The target is a probable chorismate pyruvate-lyase from Alteromonadales, or one domain of it. Its site combines a helix with neighbouring strands that carry both hydrophobic and charged side chains.

Target sequence: MAQTAHLNPKLHEWLFDKSSLTARLSEDTTRFQVQVLREGIAKLAPHEQSFFATDTNMHSREVILICDGVPQVYARTLIPEETLAYADHQLAKLGATSLGAVLFQSPEMTRSDIEATYFNPDSALHTLSQQLGQPTQKRLWARRSIFKLATHPLMVAEYFLPAATAYK

Starting nanobody: EVQLVESGGGLVQTGDSLRLSCAASGSTFSSFLMAWFRQAPGKQRELVARVFGDGDTQYADFAKVRFTISRDTAKQTVYLQMSSLRPEDTAVYYCAVFRDMEVYWGQGTQVTVSS

Co-folded model of the target and the binder:
Amino acid sequence: MAQTAHLNPKLHEWLFDKSSLTARLSEDTTRFQVQVLREGIAKLAPHEQSFFATDTNMHSREVILICDGVPQVYARTLIPEETLAYADHQLAKLGATSLGAVLFQSPEMTRSDIEATYFNPDSALHTLSQQLGQPTQKRLWARRSIFKLATHPLMVAEYFLPAATAYK
Amino acid sequence: EVQLVESGGGLVQTGDSLRLSCAASGSTFSSFLMAWFRQAPGKQRELVARVFGDGDTQYADFAKVRFTISRDTAKQTVYLQMSSLRPEDTAVYYCAVFRDMEVYWGQGTQVTVSS
Repeated sequence: MAQTAHLNPKLHEWLFDKSSLTARLSEDTTRFQVQVLREGIAKLAPHEQSFFATDTNMHSREVILICDGVPQVYARTLIPEETLAYADHQLAKLGATSLGAVLFQSPEMTRSDIEATYFNPDSALHTLSQQLGQPTQKRLWARRSIFKLATHPLMVAEYFLPAATAYK
Repeated sequence: EVQLVESGGGLVQTGDSLRLSCAASGSTFSSFLMAWFRQAPGKQRELVARVFGDGDTQYADFAKVRFTISRDTAKQTVYLQMSSLRPEDTAVYYCAVFRDMEVYWGQGTQVTVSS
């Protein structure tokens, strides 16, 4: 069922905004930072294997988007090796910059509908939030999209941390 | 898969110092968000300190003055230097790494501080 049908209108608007989340966050921020947590070979979860086809090597990039010293979004990107090879230096050169900004500038890029979900307390997202100084017992929300650079897919997932503007 | 092994715990007296170590293995090292948590009997696990790959740190209030978190990226190891230990610091100390929407925990190392 559309678990999002009864969300606070502000949260709903943030979850389903098809524009670049990075551009949107930086627009209202004096000092916008991207903290890279990790970049390298990823292990696919079982449900992700059926989506990206089996045996494909995956590259993952994990970042925290920080607005005026406050972490607001954890973003995880899954890029199949073939997609990375096609997108080559542009995607690989995004170590300290947002992938979203580059994707929205490419004329070859298309995007699936946004899927939203939530996490109850005791999730890994809640542990991350605690590590970032934002402990909470409230439900936390995330979204994901499949992007295609030409015919080559990648997945972007964005997790709203407790201090995110979307909750205020 | 990431495996974490804590060491350095033990029985000490009030006022002593200890240095805990946590070695991460099982994957090519990259910059992890690494943290120390502790859990005393009958209490919930609580954050002690965390460190980013670039060295940026944050501490729980009880740890800010007496504890120091650091890391050796080449060895994939995080440390917790604990000074001026008190009986209330008695707990199992756990290392944690967040990666790919999962949290990896070590087995824990016991720290016991006698009066």

The structures and outcomes described here are computed predictions, unverified by measurement. Numbering is sequential along each chain, without an antibody scheme, and residues belong to the binder unless marked as the target's. Each mutant is made from, and compared with, the baseline: the best design so far.

## Mutant 1

Problem: Are R99F and D100E, in CDR3, likely to make the binder stickier?

Solution: No, likely far less sticky. In the baseline, R99 lies against target R38, while D100 forms salt bridges with target R38 and R76. The mutant cannot be placed reliably. Glutamate's extra length may spoil those bridges, or R99F may be responsible.

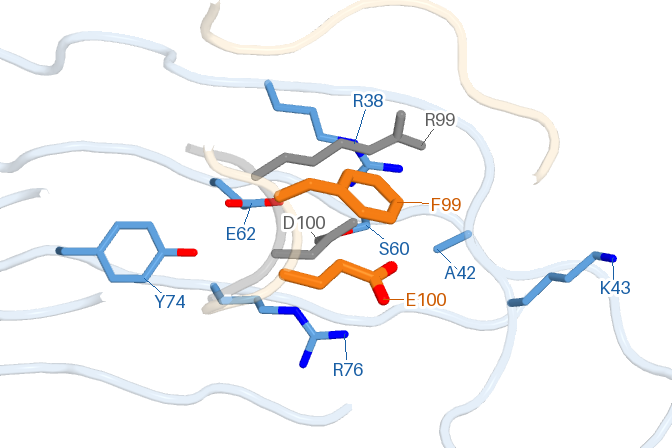
R99F and D100E near target R38 and R76, with old side chains gray, new ones orange and target residues blue. Only one of the repeated predictions is pictured each time, with dashes for its possible hydrogen bonds; some don't hold up in repeat predictions, and the text doesn't count them.

## Mutant 2

Problem: Is the D54N/D100N mutant predicted to bind more strongly?

Solution: No, it appears to bind far more weakly, with no dependable placement. D54 only grazes target Q35, so the likelier cause is losing the charge behind D100's salt bridges.

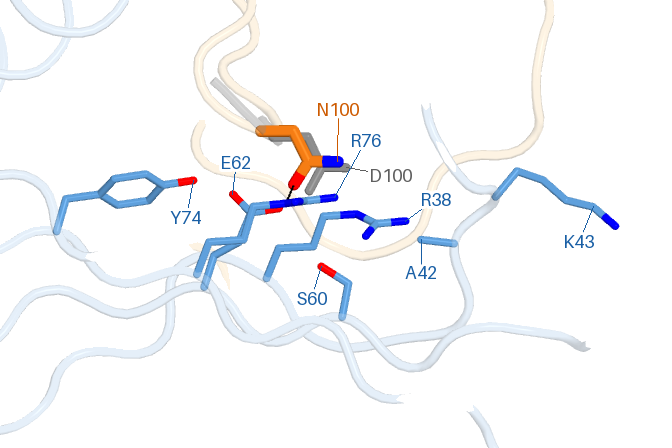
D100N near target R38, S60 and R76.

## Mutant 3

Problem: Do A96Y and R99L, in CDR3, improve binding?

Solution: No, predicted binding is far worse. Leucine keeps contact with target R38, and tyrosine adds a hydrogen bond to target Q131. However, L33 and A35 lose their packing against that glutamine, suggesting that the ring displaces its neighbours.

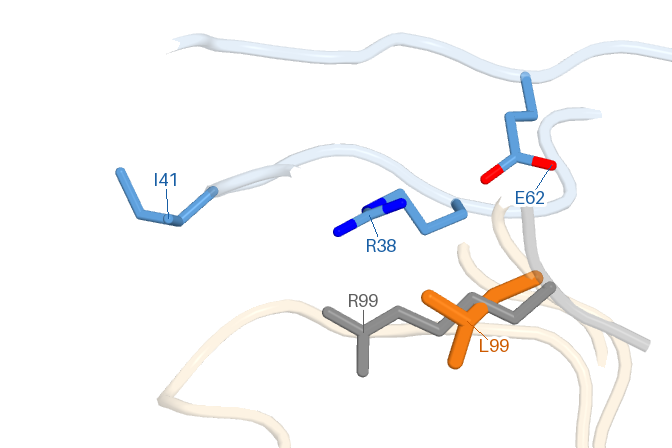
R99L near target R38, I41 and E62.

## Mutant 4

Problem: Does F98G make the association less stable?

Solution: Yes, it is predicted to be far less stable. F98 nestles among target Y74, A124 and L128. Glycine presumably leaves this hydrophobic patch unfilled, and no convincing complex emerges.

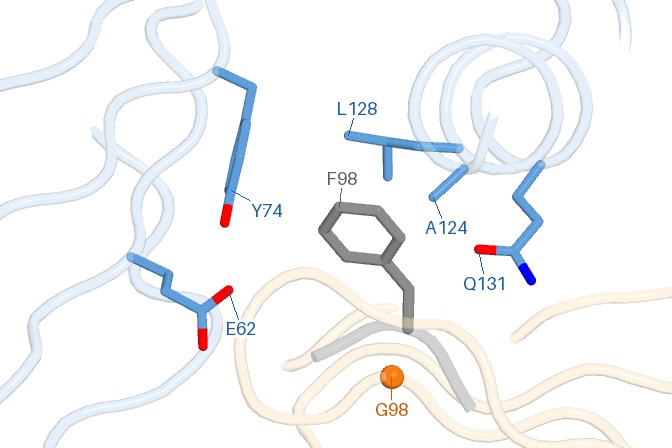
F98G overlaid on the baseline pose, near target Y74, A124 and L128.

## Mutant 5

Problem: Would swapping the baseline for the A35G mutant improve binding?

Solution: No, it is a predicted lateral change, so A35 stays. This CDR1 alanine rests against target Q131, which glycine only brushes. The methyl group apparently contributes little.

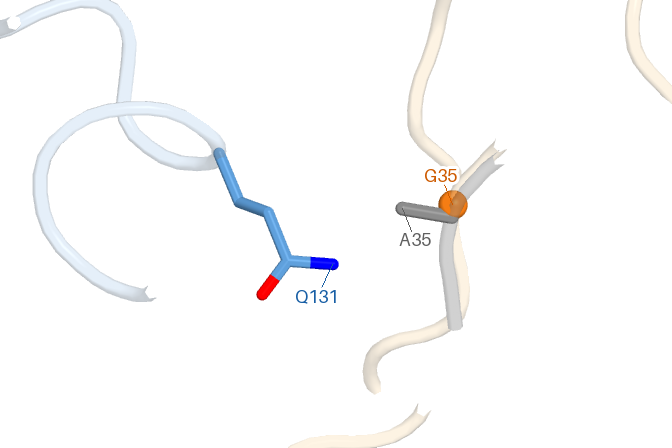
A35G beside target Q131.

## Mutant 6

Problem: Are S30R and R99G likely to make the binder stickier?

Solution: No, likely far less sticky, with no settled binding mode. S30 has no steady target contact, whereas R99 leans on target R38. That packing may be useful despite the like charges.

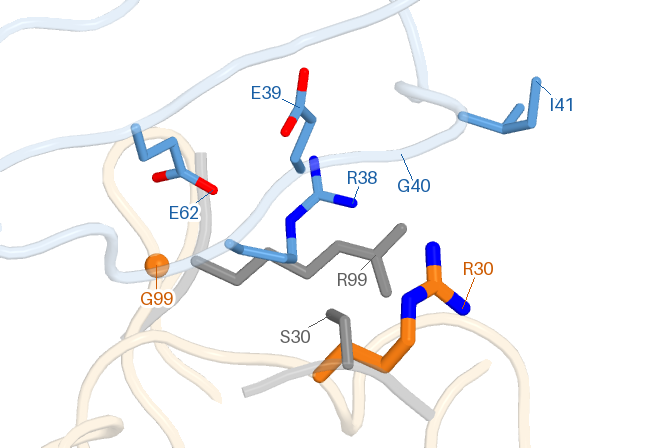
S30R and R99G overlaid on the baseline pose, near target R38 and E39.

## Mutant 7

Problem: Is the F98W/D100K mutant predicted to bind more strongly?

Solution: No, it appears far weaker and cannot be positioned reliably. Lysine may repel the target arginines that D100 attracts, and tryptophan may overfill F98's space.

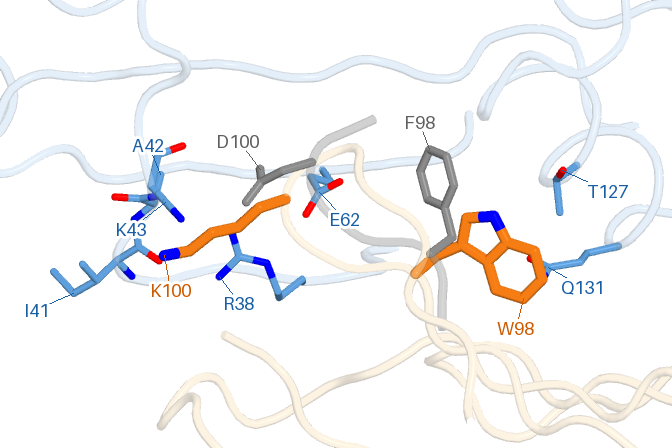
F98W and D100K overlaid on the baseline pose, near target R38, E62 and T127.

## Mutant 8

Problem: Do Q58G and D100R improve binding?

Solution: No, predicted binding is far worse, and its geometry uncertain. Q58 merely skims the end of the target helix, so charge reversal at position 100 is the stronger suspect.

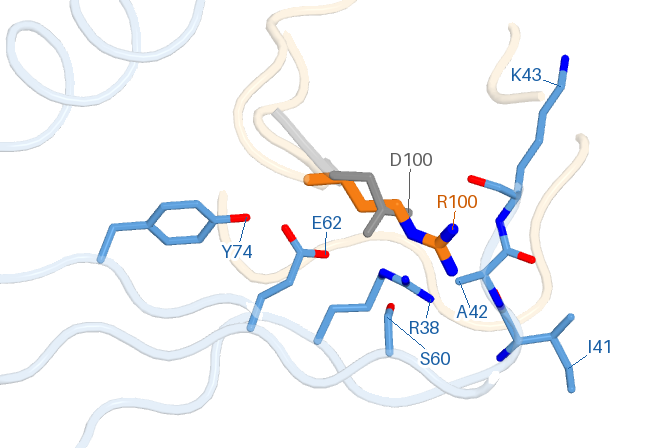
D100R overlaid on the baseline pose, near target R38 and K43.

## Mutant 9

Problem: Do S31E and M34V, in CDR1, make the association less stable?

Solution: No, the modelled association becomes more stable, and both enter the baseline. Position 31 still grazes target L37 and R38, position 34 still lacks steady contact, and D100 gains packing against target K43. Glutamate may suit the nearby positive charge, but the contacts offer no clear explanation.

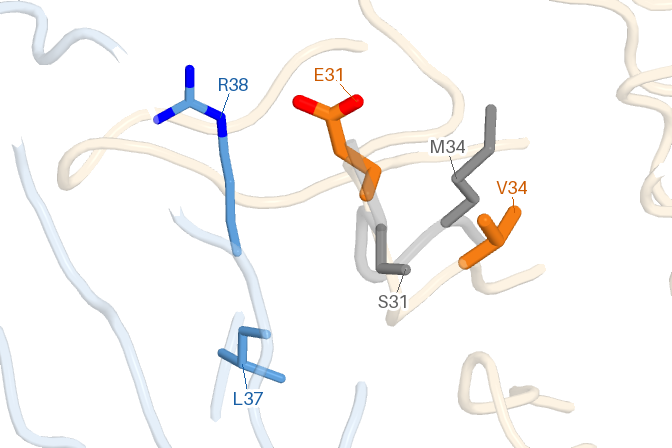
S31E and M34V, with target L37 and R38.

## Mutant 10

Problem: Would adopting V103A, in CDR3, improve binding?

Solution: Yes, a predicted improvement, and it joins the baseline. Alanine keeps valine's contacts with target A124 and T127, while L33 and R50 gain hydrogen bonds to target Q131. The smaller side chain may let the helix settle closer.

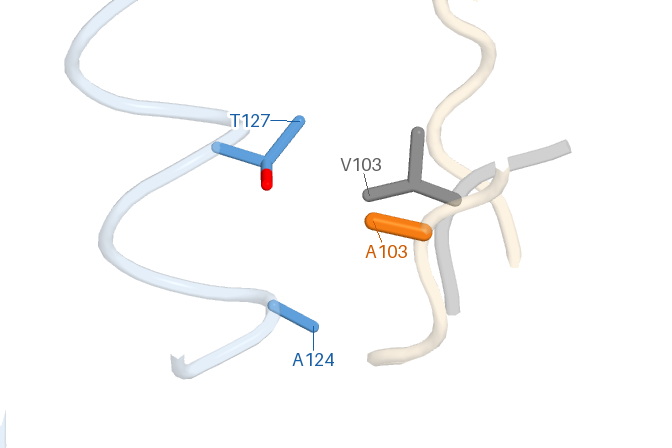
V103A beside target A124 and T127.

## Mutant 11

Problem: Are D56N and A103Q likely to make the binder stickier?

Solution: No, likely far less sticky. N56 turns a glancing contact with target Q35 into a hydrogen bond, and Q103 adds bonds to target T127 and the backbone of target D122. These gains do not explain the loss; added bulk or the cost of burying polar groups might.

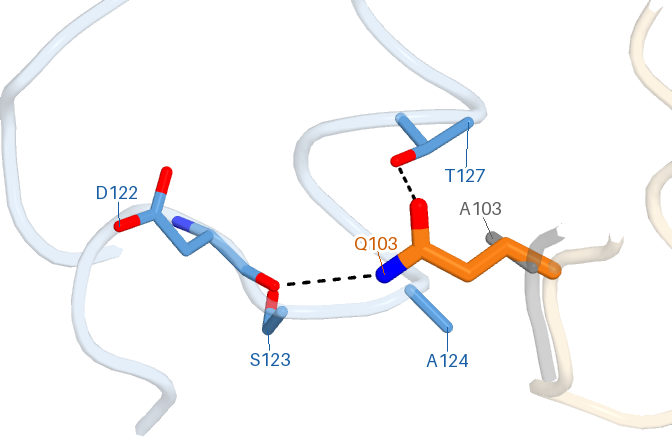
A103Q near target D122, A124 and T127.

## Mutant 12

Problem: Is the A103N mutant predicted to bind more strongly?

Solution: No, it appears far weaker, with no trustworthy placement. This lone mutation suggests that the spot against target A124 and T127 prefers something small and nonpolar.

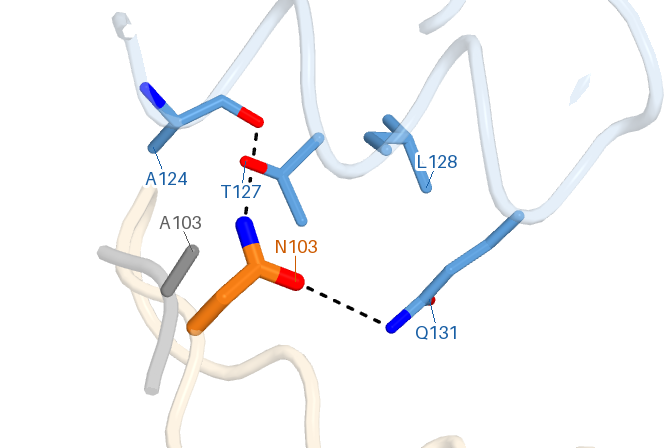
A103N near target A124 and T127.

## Mutant 13

Problem: Do L33Y and A103T improve binding?

Solution: No, predicted binding is far worse. Tyrosine meets target L37 but gives up L33's packing and backbone hydrogen bond with target Q131. Threonine keeps target T127 but loses target A124. Either mutation could loosen the fit against the helix.

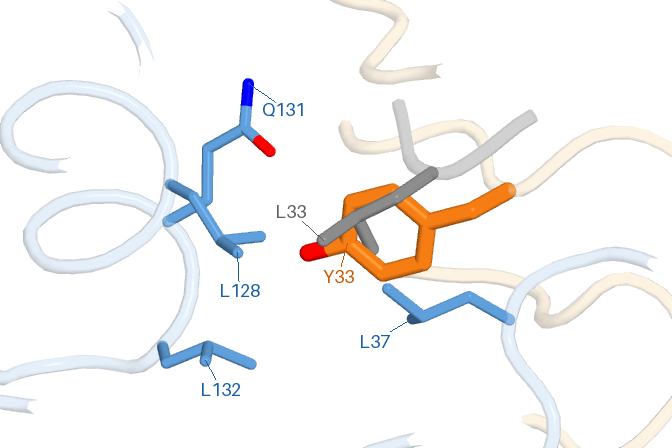
L33Y near target L37 and Q131.

## Mutant 14

Problem: Do F52T and D54R, in CDR2, make the association less stable?

Solution: No, it is predicted to become more stable, and both are kept. T52 retains contact with target L37 but sheds target Q35 and L132. Position 54 trades a hydrogen bond to target Q35 for packing against target V36. Meanwhile E31 gains a salt bridge to target R38, so the benefit may come from the loops resettling.

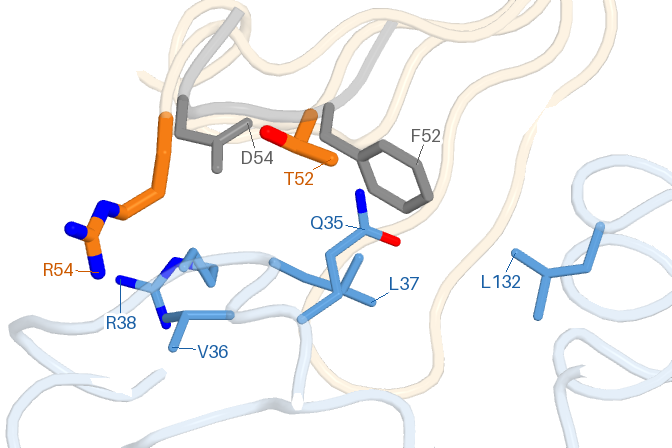
F52T and D54R near target Q35, V36 and L37.

## Mutant 15

Problem: Would swapping the baseline for the R50Q/T52L mutant improve binding?

Solution: No, a large predicted setback. Glutamine preserves R50's hydrogen bond to the backbone of target Q131 but loses target L132. Leucine only brushes target L37, where threonine fits closely. Looser CDR2 packing is a plausible cause.

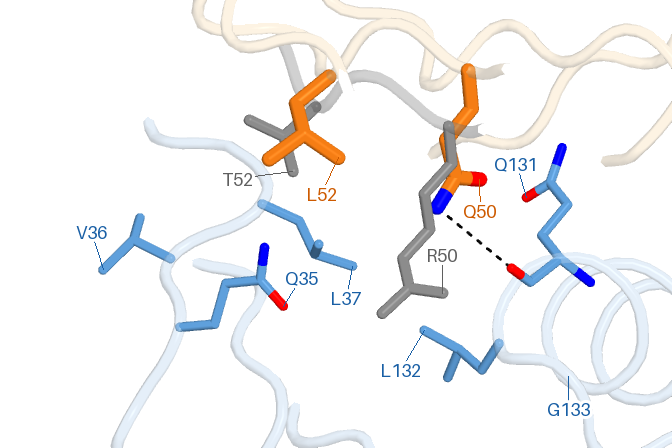
R50Q and T52L near target L37, Q131 and L132.

## Mutant 16

Problem: Are V34R and R99W likely to make the binder stickier?

Solution: No, likely far less sticky, with no well-defined complex. Tryptophan replaces an arginine that now hydrogen-bonds to the backbone of target I41. V34 hardly reaches the target and typically faces a nanobody's core, where arginine could disturb folding.

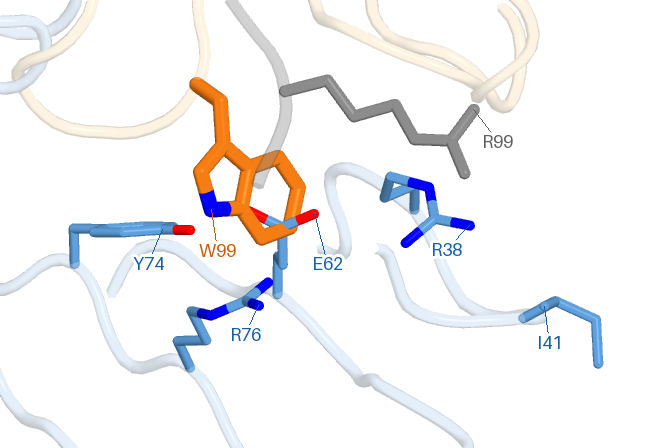
R99W overlaid on the baseline pose, near target R38 and I41.

## Mutant 17

Problem: Is the A35W mutant predicted to bind more strongly?

Solution: No, it appears far weaker. The binder shifts, tryptophan meets target L37 instead of target Q131, and L33 and F37 lose helix contacts. A spot that accepts alanine or glycine seems too tight for this ring.

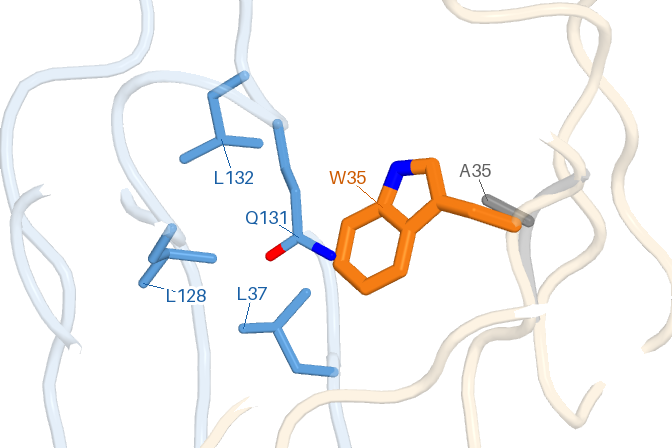
A35W near target L37 and Q131, with the old binder overlaid on the new pose.

## Mutant 18

Problem: Do R54G and M101E make the association less stable?

Solution: Yes, it is predicted to be far less stable, with no reliable arrangement. Glycine removes the side chain touching target V36. M101 sits among target Y74, F119 and Y159, where burying glutamate's charge is probably costly.

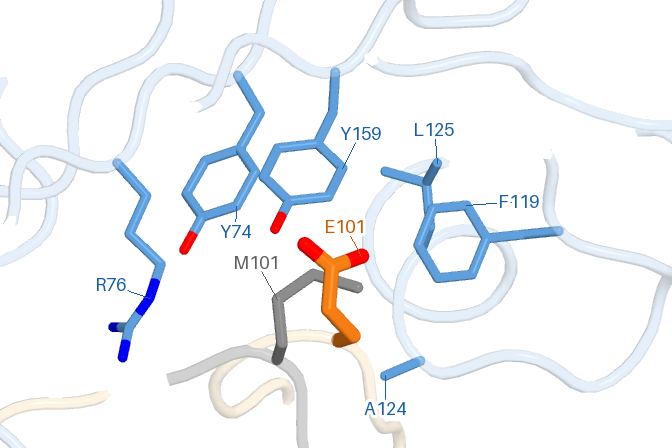
M101E overlaid on the baseline pose, near target Y74, F119 and Y159.

## What the predictions favor

The best design carries S31E, M34V, F52T, D54R and V103A. Its interface is modelled with confidence, and it is predicted to bind far better than the start.

Final sequence: EVQLVESGGGLVQTGDSLRLSCAASGSTFSEFLVAWFRQAPGKQRELVARVTGRGDTQYADFAKVRFTISRDTAKQTVYLQMSSLRPEDTAVYYCAVFRDMEAYWGQGTQVTVSS

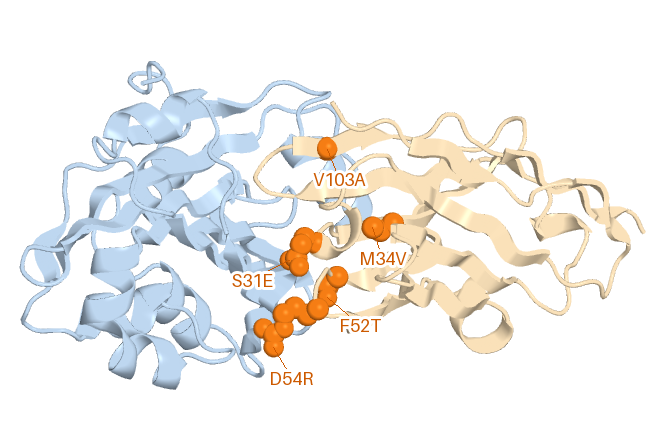
The final complex, with the target pale blue, the binder pale orange and mutated side chains as orange spheres.

The predictions favor a CDR3 with aromatic F98 and hydrophobic M101 on the patch around target Y74, and a short acid, D100, pairing with target R38 and R76. Keeping R99 also looks prudent, although of these four positions only 98 is tested alone.

Against the target helix, they favor small, nonpolar residues at 35 and 103, with L33 and R50 holding target Q131 and framework F37 and W105 alongside. Near the strands, they favor T52 with R54 and acidic E31 with V34, each supported only as a pair.

They disfavor bulk at 35, larger polar residues at 103, and combinations that replace D100 or put a charge at 101. Extra hydrogen bonds alone do not ensure better predicted binding.